User: Which surface of the Neisseriaceae RNA 2',3'-cyclic phosphodiesterase does this 65-residue minibinder cover?

Target: MSAAPAYRLFFAAWPDDACRHWLDQQVERLHDACRGRQVPPRQLHLTLAFVGEVDPARLSDVYAVGERVAAGAEACQLRLSRLAVWPNGIGCALPARVPGRLARLARALNGALADAGLPHEARAFKPHLTLLRKAQADEAGVPHPDAPALFAVDHLSLVVSRLTRSGPIYQELRRWPLPAPAPTPPA

Starting binder: MLSFQEFDEELLDLLQENWDKLKKRLKKSGFPGDPDEQIQKMFSSLMIEYYEKNYGKKKKKKKKK

This is the structural model for those sequences.
């Protein structure tokens, strides 16, 4: 109608080609067992912080959050080793444990969003990569990967989402590299 | 009780599943403008309302300043 639409925003990391291929194999494996709607390979991602609807006039504030948090974070890896289907129909790939650097990155994003008066998630960070929507949990159990994969979290992406008849369309607005971890701690 | 992100995901699925039905009703009612844009605006409005209702009023001088 009249008002310029709000931006529907979230912060994420994207898989590299090898990890994307592995994830897409898991989409097929899980879909064969649990059905549901498959997430296309190019949309597979790890959400780091859900922001929600943001007035375009506040976009520069979101950029500032991303820039500041990325500068203080360190790259890490997430080891994906399990699949699950949750009661709400989300089929996903999961890590056995959450790296401390990743948990700190997610916490820093939410804290910075809160400090800026921007929308943010209150629930504790629960890293997962959505593979299916509207899947059915099977009593026989969920298949698991033959081998784990590494998801490199070496960047922070700000993504705008637009819902269409065919599902969401994602566009990266900004990307920041994350500094590599120091090879030895300074004295 | 759904988290903010869980509500977003549920609403996204609901609107996507019912997109054609909603579009047909908007056209039949004579609602002005592009029906696809109207559904997108509906999504945005519901997300904003949900956040304000469940998170926007609970803060009271909450954190450090």
């Amino acid at each position: 109608m009249s008002a310029a639409p709000a931006y529907r925003l979230f912060f994420a990391a994207w898989p590299d080609d090898a990890c994307r291929h592995w994830l897409d194999q898991q989409v097929e494996r899980l879909h064969d067992a649990c059905r549901g709607r498959q997430v296309p390979p190019r949309q597979l991602h790890l959400t780091l912080a859900f922001v929600g609807e943001v007035d375009p006039a506040r976009l520069s504030d979101v950029y500032a959050v991303g820039e500041r948090v990325a500068a203080g974070a360190e790259a890490c890896q997430l080891r994906l080793s399990r699949l699950a289907v949750w009661p709400n129909g989300i089929g996903c790939a999961l890590p056995a444990r959450v790296p401390g650097r990743l948990a700190r990155l997610a916490r820093a994003l939410n804290g910075a969003l809160a400090d800026a008066g921007l929308p943010h998630e209150a629930r504790a960070f629960k890293p997962h990569l959505t593979l299916l929507r509207k899947a059915q949990a099977d009593e026989a159990g969920v298949p698991h990967p033959d081998a784990p994969a590494l998801f490199a979290v070496d960047h922070l992406s700000l993504v705008v989402s637009r819902l269409t008849r065919s599902g969401p369309i994602y566009q990266e607005l900004r990307r920041w590299p994350l500094p590599a971890p120091a090879p030895t701690p300074p004295a | 009780m759904l988290s903010f992100q869980e509500f977003d995901e549920e609403l996204l699925d609901l609107l996507q599943e019912n997109w054609d039905k909603l579009k047909k009703r908007l056209k039949k009612s004579g609602f002005p403008g592009d029906p696809d844009e109207q559904i997108q605006k509906m999504f945005s409005s519901l997300m904003i309302e949900y956040y304000e209702k469940n998170y926007g009023k609970k803060k009271k001088k909450k954190k450090k300043k």

Model: Its two helices lie across the target's strands bearing Arg8, Phe50, Arg133 and Leu163, reaching the loops around Glu121 and Arg165. All structures and outcomes here are computed predictions, plausible but untested by experiment.

User: Each round alters the reference, the best binder so far. First come glutamate 6 to serine and lysine 41 to arginine. In the first helix, Glu6 forms a salt bridge with target Arg123; in the second, Lys41 has no stable partner. Worth it?

Model: Probably not; binding is predicted to fall. Ser6 only grazes target Asn88, and Arg41 the target's N-terminus, which likely cannot repay the lost salt bridge.

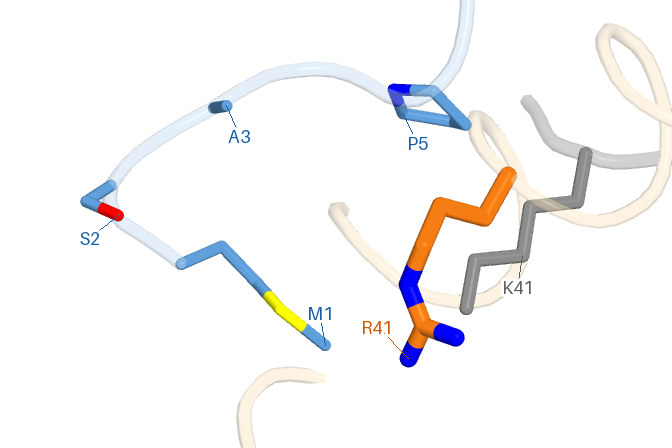
Lysine 41 to arginine near target Met1 and Pro5, with the old side chain gray, the new orange and target residues blue. Only one of the repeated predictions is pictured each time, with dashes for its possible hydrogen bonds; the text goes by what most predictions agree on, which may be fewer bonds.

User: Assess whether phenylalanine 4 to serine with glutamate 9 to tyrosine damages binding. In the first helix, Phe4 rests against target Phe50 and Gly52, while Glu9 brushes Ile90 and Arg133.

Model: It does; predicted binding suffers severely. No reliable bound structure emerges. Losing the aromatic ring is a plausible cause, but the replacements cannot be separated.

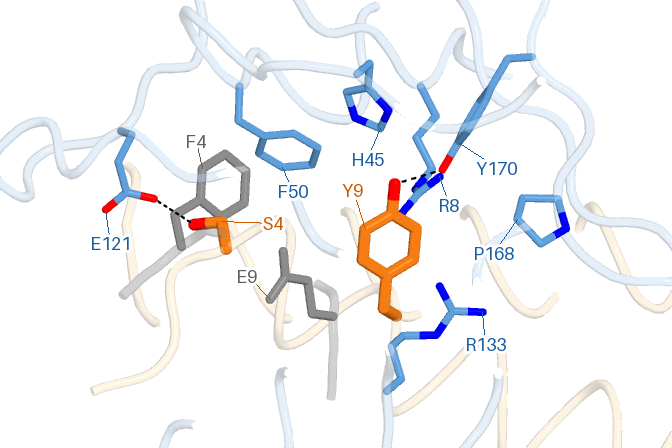
Phenylalanine 4 to serine and glutamate 9 to tyrosine, with target Phe50, Glu121 and Arg133.

User: Does phenylalanine 4 to glycine with glutamate 17 to methionine strengthen the hold? Phe4's backbone also hydrogen-bonds to target Glu121, and first-helix Glu17 pairs with target Arg37 and Lys134.

Model: No, modelled binding gets far weaker, again without a trustworthy placement. Both rounds remove Phe4, suggesting its ring matters, though the lost charge may contribute here.

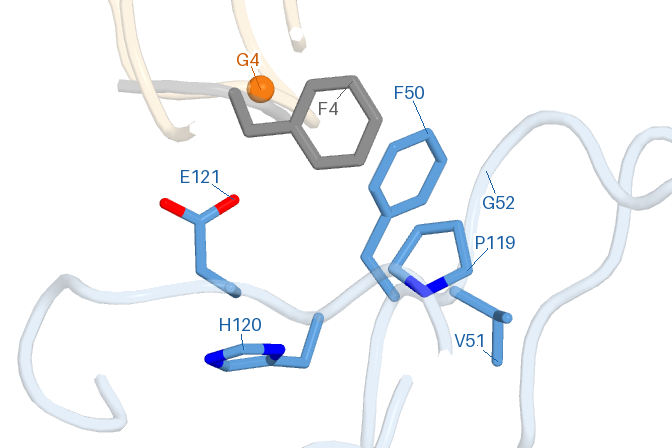
Phenylalanine 4 to glycine, with target Phe50, Gly52 and Glu121.

User: Does serine 3 to glutamine plus tryptophan 19 to tyrosine lose or gain affinity? Ser3, in the opening loop, touches target Arg123; first-helix Trp19 lies along Leu163, Thr164 and Arg165.

Model: It loses predicted affinity. Tyr19 keeps those partners, and Gln3 adds contact with target Glu121 and Ala124, but binder Gln5 loses its backbone hydrogen bond to Glu121. The contacts leave the cause unclear.

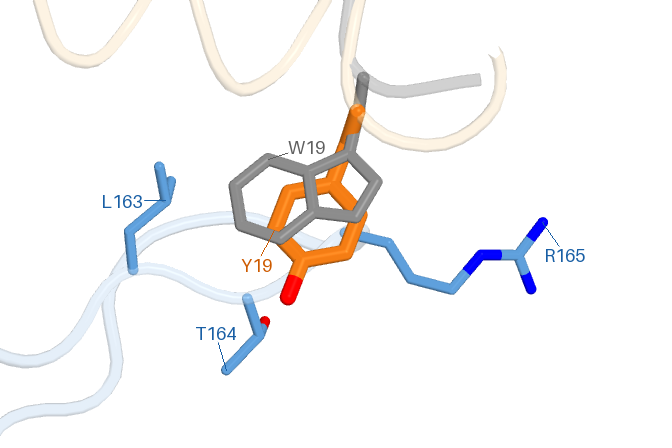
Tryptophan 19 to tyrosine, with target Leu163, Thr164 and Arg165.

User: How about glutamate 17 to aspartate and aspartate 20 to isoleucine? These first-helix acids bridge to the target, Glu17 to Arg37 and Lys134, Asp20 to Arg165. Worth it?

Model: Not for binding; no change is expected. Asp17 preserves the charge pairing, and Ile20 still leans on Arg165, so the salt bridge there seems dispensable.

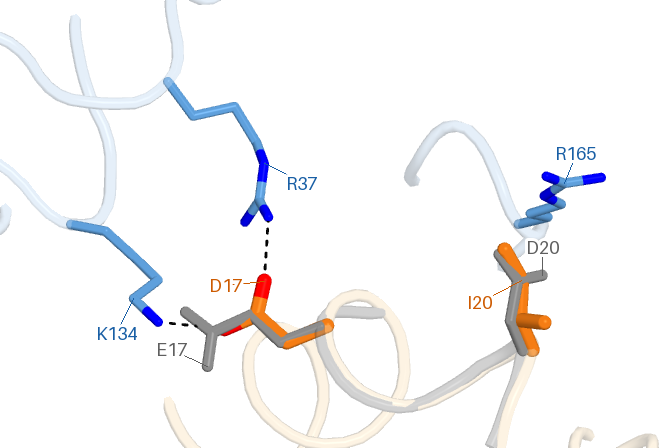
Glutamate 17 to aspartate and aspartate 20 to isoleucine, with target Arg37, Lys134 and Arg165.

User: Assess whether tyrosine 51 to threonine harms binding. From the second helix, Tyr51 sits against target Pro119 and hydrogen-bonds to His120.

Model: It does; predicted binding drops sharply. Thr51 makes no lasting contact, and binder Met47 leaves target Phe50. Threonine has a hydroxyl too, but apparently lacks the reach to use it.

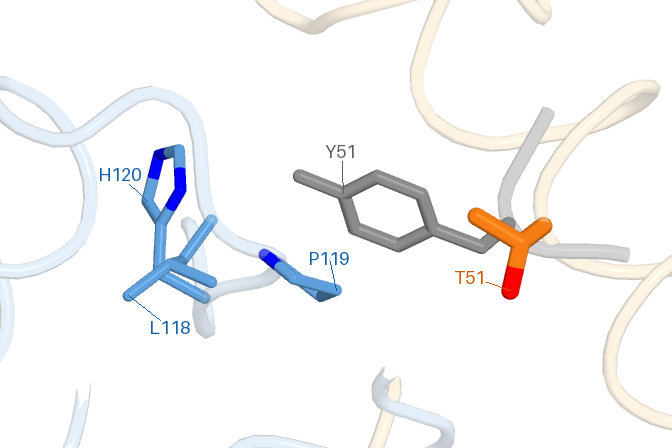
Tyrosine 51 to threonine, with target Pro119 and His120.

User: Does serine 3 to histidine with aspartate 8 to methionine tighten binding? Ser3 meets target Arg123; first-helix Asp8 touches target Phe50 and forms a salt bridge with Arg8.

Model: No, binding is predicted to weaken. His3 retains Arg123 and Met8 retains Phe50, but nothing replaces the link to target Arg8. That may be the cost, though histidine could share the blame.

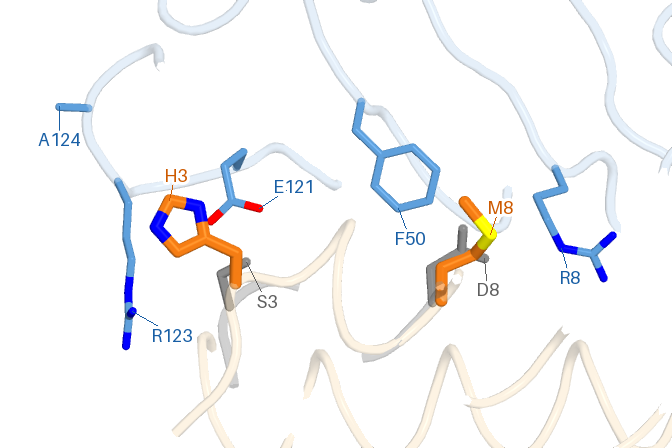
Serine 3 to histidine and aspartate 8 to methionine, with target Arg8, Phe50 and Arg123.

User: Is affinity lost or gained with phenylalanine 4 to tyrosine and leucine 12 to arginine? Phe4 contacts target Phe50, Gly52 and Glu121; first-helix Leu12 contacts Arg133, Leu163 and Pro168.

Model: It gains predicted affinity, and this pair becomes the reference. Tyr4 adds hydrogen bonds to the target backbone at Val51 and Glu53, and packing against Pro119 and His120. Arg12 keeps leucine's partners and hydrogen-bonds to target Tyr170, despite the like charge of Arg133. Adding polar groups while preserving packing probably helps, though neither replacement is tested alone.

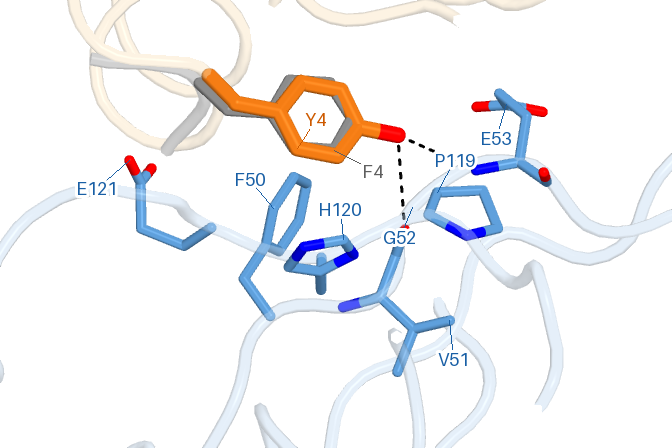
Phenylalanine 4 to tyrosine, with target Phe50, Val51, Glu53 and His120.

User: Next is aspartate 20 to tryptophan, where Asp20 both touches and pairs with target Arg165. Worth it?

Model: Probably not; weaker binding is expected. Trp20 finds no steady partner, and binder Lys23 now sits near the similarly charged Arg165. Since isoleucine seemed tolerable, losing contact altogether may matter more than losing the acid.

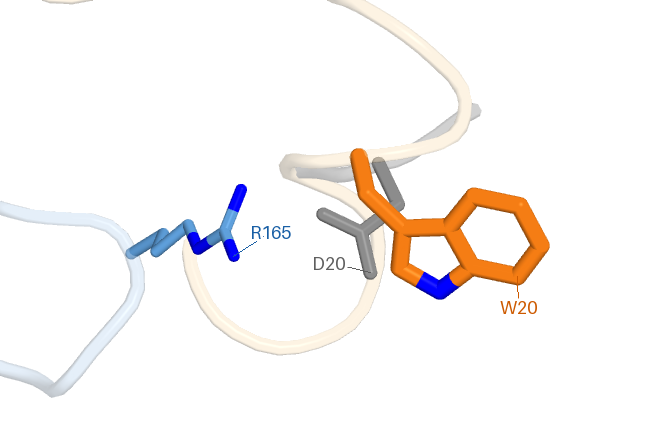
Aspartate 20 to tryptophan, with target Arg165.

User: Assess whether serine 3 to histidine with methionine 47 to asparagine damages binding. Ser3 now hydrogen-bonds to target Glu121 beside Arg123; second-helix Met47 lies against Phe50 and Glu53.

Model: It does; modelled binding suffers greatly. His3 loses the hydrogen bond, Asn47 loses Phe50, and binder Tyr4 slips from target Val51 and Pro119. Short, polar asparagine probably covers an aromatic ring poorly, but either replacement could be responsible.

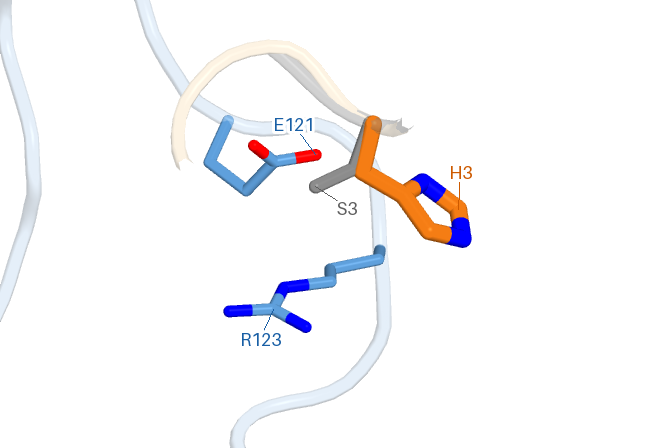
Serine 3 to histidine, with target Glu121 and Arg123.

User: Does glutamate 10 to glutamine with methionine 47 to phenylalanine strengthen the hold? First-helix Glu10 skims target Asn88, and Met47 covers Phe50 and Glu53.

Model: No, predicted binding gets much weaker. Gln10 has no stable contact. Phe47 keeps methionine's partners and adds target Gly52, yet binder Ser3, Arg12 and Tyr55 lose contacts. The rigid ring may shift the helices, though its effect is not isolated.

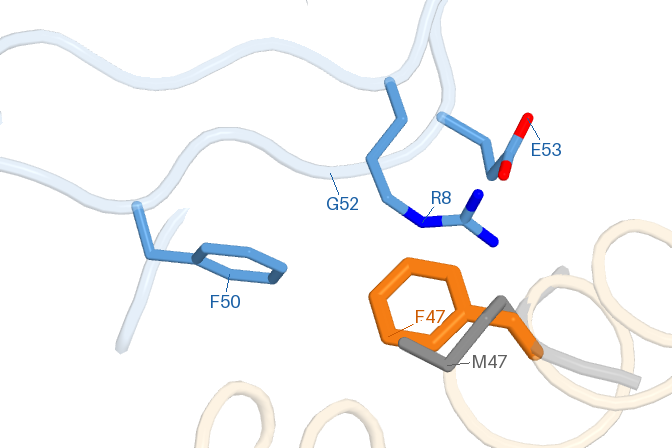
Methionine 47 to phenylalanine, with target Phe50, Gly52 and Glu53.

User: Does glutamine 40 to asparagine lose or gain affinity? Second-helix Gln40 touches target Arg162 and hydrogen-bonds to the backbone of Leu163.

Model: It gains affinity in the prediction and is carried forward. Asn40 keeps those contacts and packs against Leu163, while its backbone and binder Ser44 both hydrogen-bond to target Arg8. The shorter amide likely lets this helix settle closer, outweighing binder Tyr4's loss of target Val51 and Pro119.

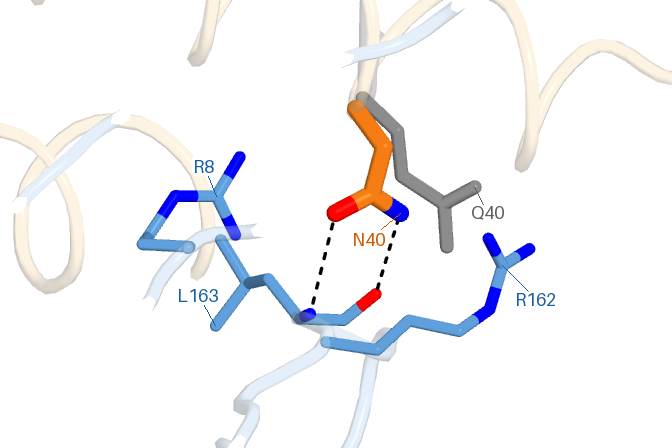
Glutamine 40 to asparagine, with target Arg8, Arg162 and Leu163.

User: Consider glutamine 5 to tyrosine and aspartate 8 to tyrosine. Both first-helix residues touch target Phe50; Gln5's backbone bonds to Glu121, and Asp8 by now lacks its salt bridge. Worth it?

Model: Probably, yes. A gain in binding is predicted, making this the reference. Tyr5 keeps glutamine's contacts, Tyr8 lies against target Arg8 and Phe50, and binder Tyr4 recovers Val51 and Pro119. Aromatic rings plausibly suit the flat faces of phenylalanine and arginine, but the credit belongs to the pair.

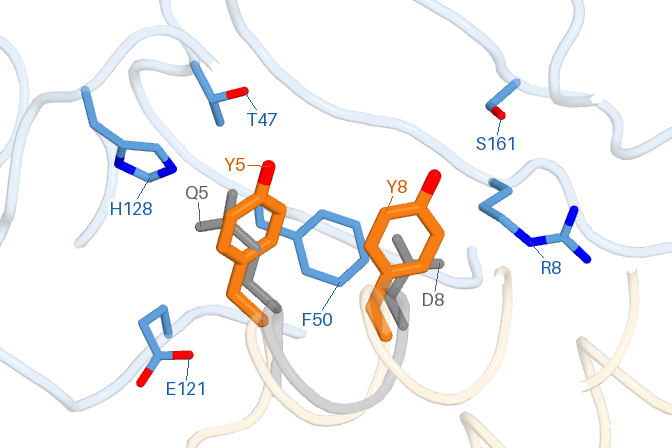
Glutamine 5 to tyrosine and aspartate 8 to tyrosine, with target Arg8, Phe50 and Glu121.

User: Assess whether glutamate 9 to alanine hurts binding. Glu9 now makes a salt bridge and backbone hydrogen bond with target Arg133.

Model: It doesn't; predicted binding is stable and the reference stays. Ala9 loses that contact, and binder Arg12 loses its bond to target Tyr170, so these interactions seem to add little.

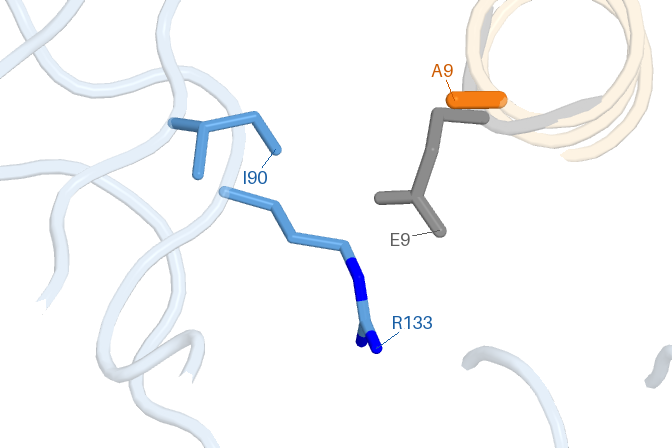
Glutamate 9 to alanine, with target Ile90 and Arg133.

User: Does tyrosine 55 to glutamate with lysine 58 to methionine strengthen binding? Tyr55, late in the second helix, grazes target Glu121 and Ala122; Lys58, in the tail, has no regular partner.

Model: No, modelled binding stays roughly where it is. Glu55 makes no steady contact while Met58 picks up Ala122, probably an even trade at the rim.

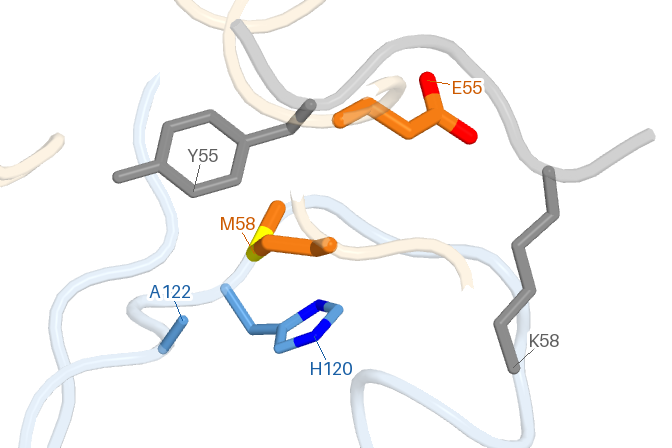
Tyrosine 55 to glutamate and lysine 58 to methionine near target His120 and Ala122, with the old binder overlaid on the new pose.

User: Is affinity lost or gained with glutamate 9 to aspartate and glutamate 37 to serine? Glu9 pairs with target Arg133; second-helix Glu37 brushes Arg162.

Model: Neither gain nor loss is predicted. Asp9 preserves the pairing and Ser37 hydrogen-bonds to Arg162, while binder Tyr51 loses its bond to the target's His120 backbone. These small shifts may cancel.

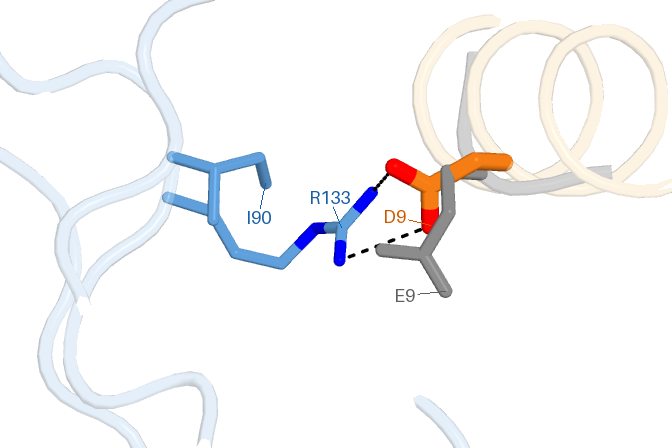
Glutamate 9 to aspartate, with target Ile90 and Arg133.

User: What about methionine 1 to valine? The backbone of the binder's terminal Met1 hydrogen-bonds to target Arg123. Worth it?

Model: Not for binding; no change is expected. Val1 loses the contact, but a bond at a flexible chain end probably contributes little.

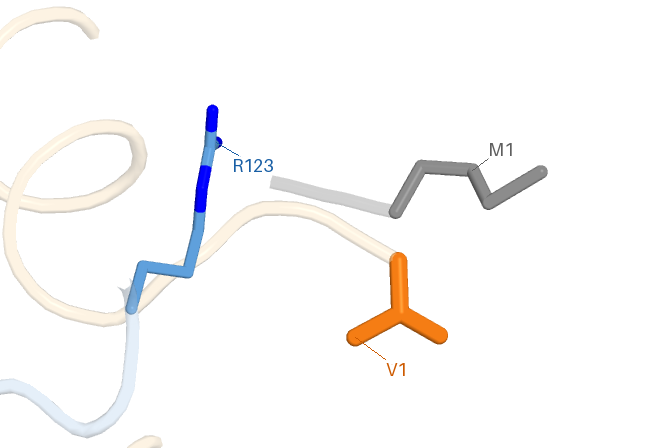
Methionine 1 to valine, with target Arg123.

User: Assess whether glutamine 16 to histidine with tryptophan 19 to phenylalanine damages binding. First-helix Gln16 touches target Gly167 and bonds to the Ser166 backbone; Trp19 lines Leu163 through Arg165.

Model: It doesn't; predicted binding holds steady, leaving the reference in place. His16 bonds instead to the backbone of Arg165 and Gly167, and Phe19 keeps tryptophan's partners. Although binder Glu9, Arg12 and Leu15 shed contacts, this target loop seems to accept another hydrogen-bonding group and a smaller ring.

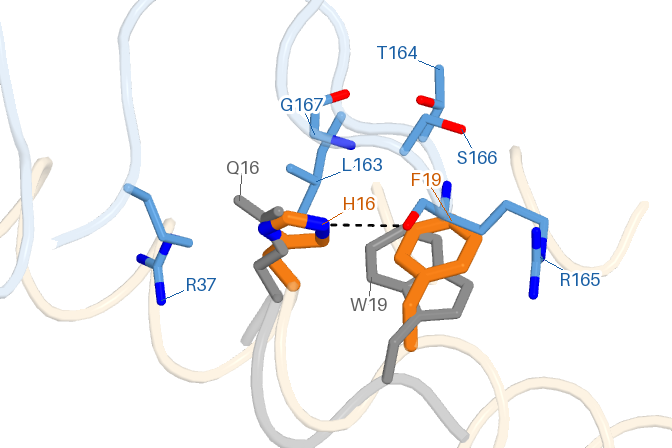
Glutamine 16 to histidine and tryptophan 19 to phenylalanine, with target Leu163, Arg165, Ser166 and Gly167.

User: Which design comes out best, and what does this target want?

Model: The best carries Tyr4, Tyr5, Tyr8, Arg12 and Asn40. It is predicted to bind far better than the start, with a confidently modelled interface.

Final binder: MLSYYEFYEELRDLLQENWDKLKKRLKKSGFPGDPDEQINKMFSSLMIEYYEKNYGKKKKKKKKK

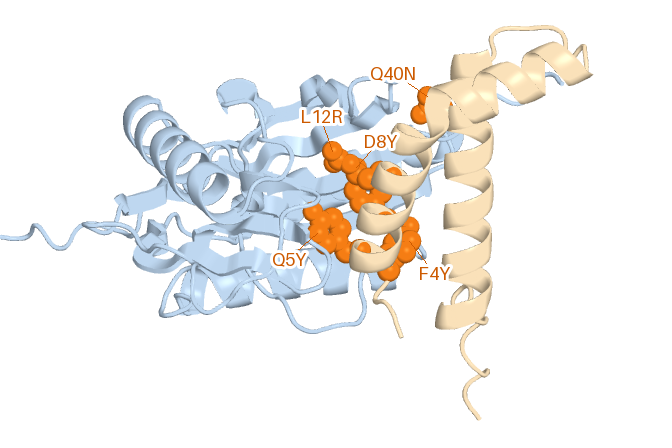
The final complex, with the target pale blue, the binder pale orange and side chains that differ from the start as orange spheres.

The predictions favor tyrosines at binder positions 4, 5 and 8 around target Phe50, with Tyr51 reaching the target's Pro119 and His120. They favor a short amide at 40, between target Arg8 and Leu163, and flexible, nonpolar methionine at 47. Arginine at 12 accompanies a predicted gain, though only alongside Tyr4.

Binder acids at 13 and 17 face the target's basic patch of Arg37, Arg133 and Lys134, and an aromatic at 19 covers its Leu163 to Arg165 stretch. Binder positions 1, 9, 16, 37, 55 and 58 look tolerant of the replacements tried.

The clearest things to avoid in the binder are threonine at 51 and tryptophan at 20, each predicted to weaken binding alone. Paired replacements also argue, less firmly, against small residues at 4, larger ones at 3, serine at 6, methionine at 8, and asparagine or phenylalanine at 47.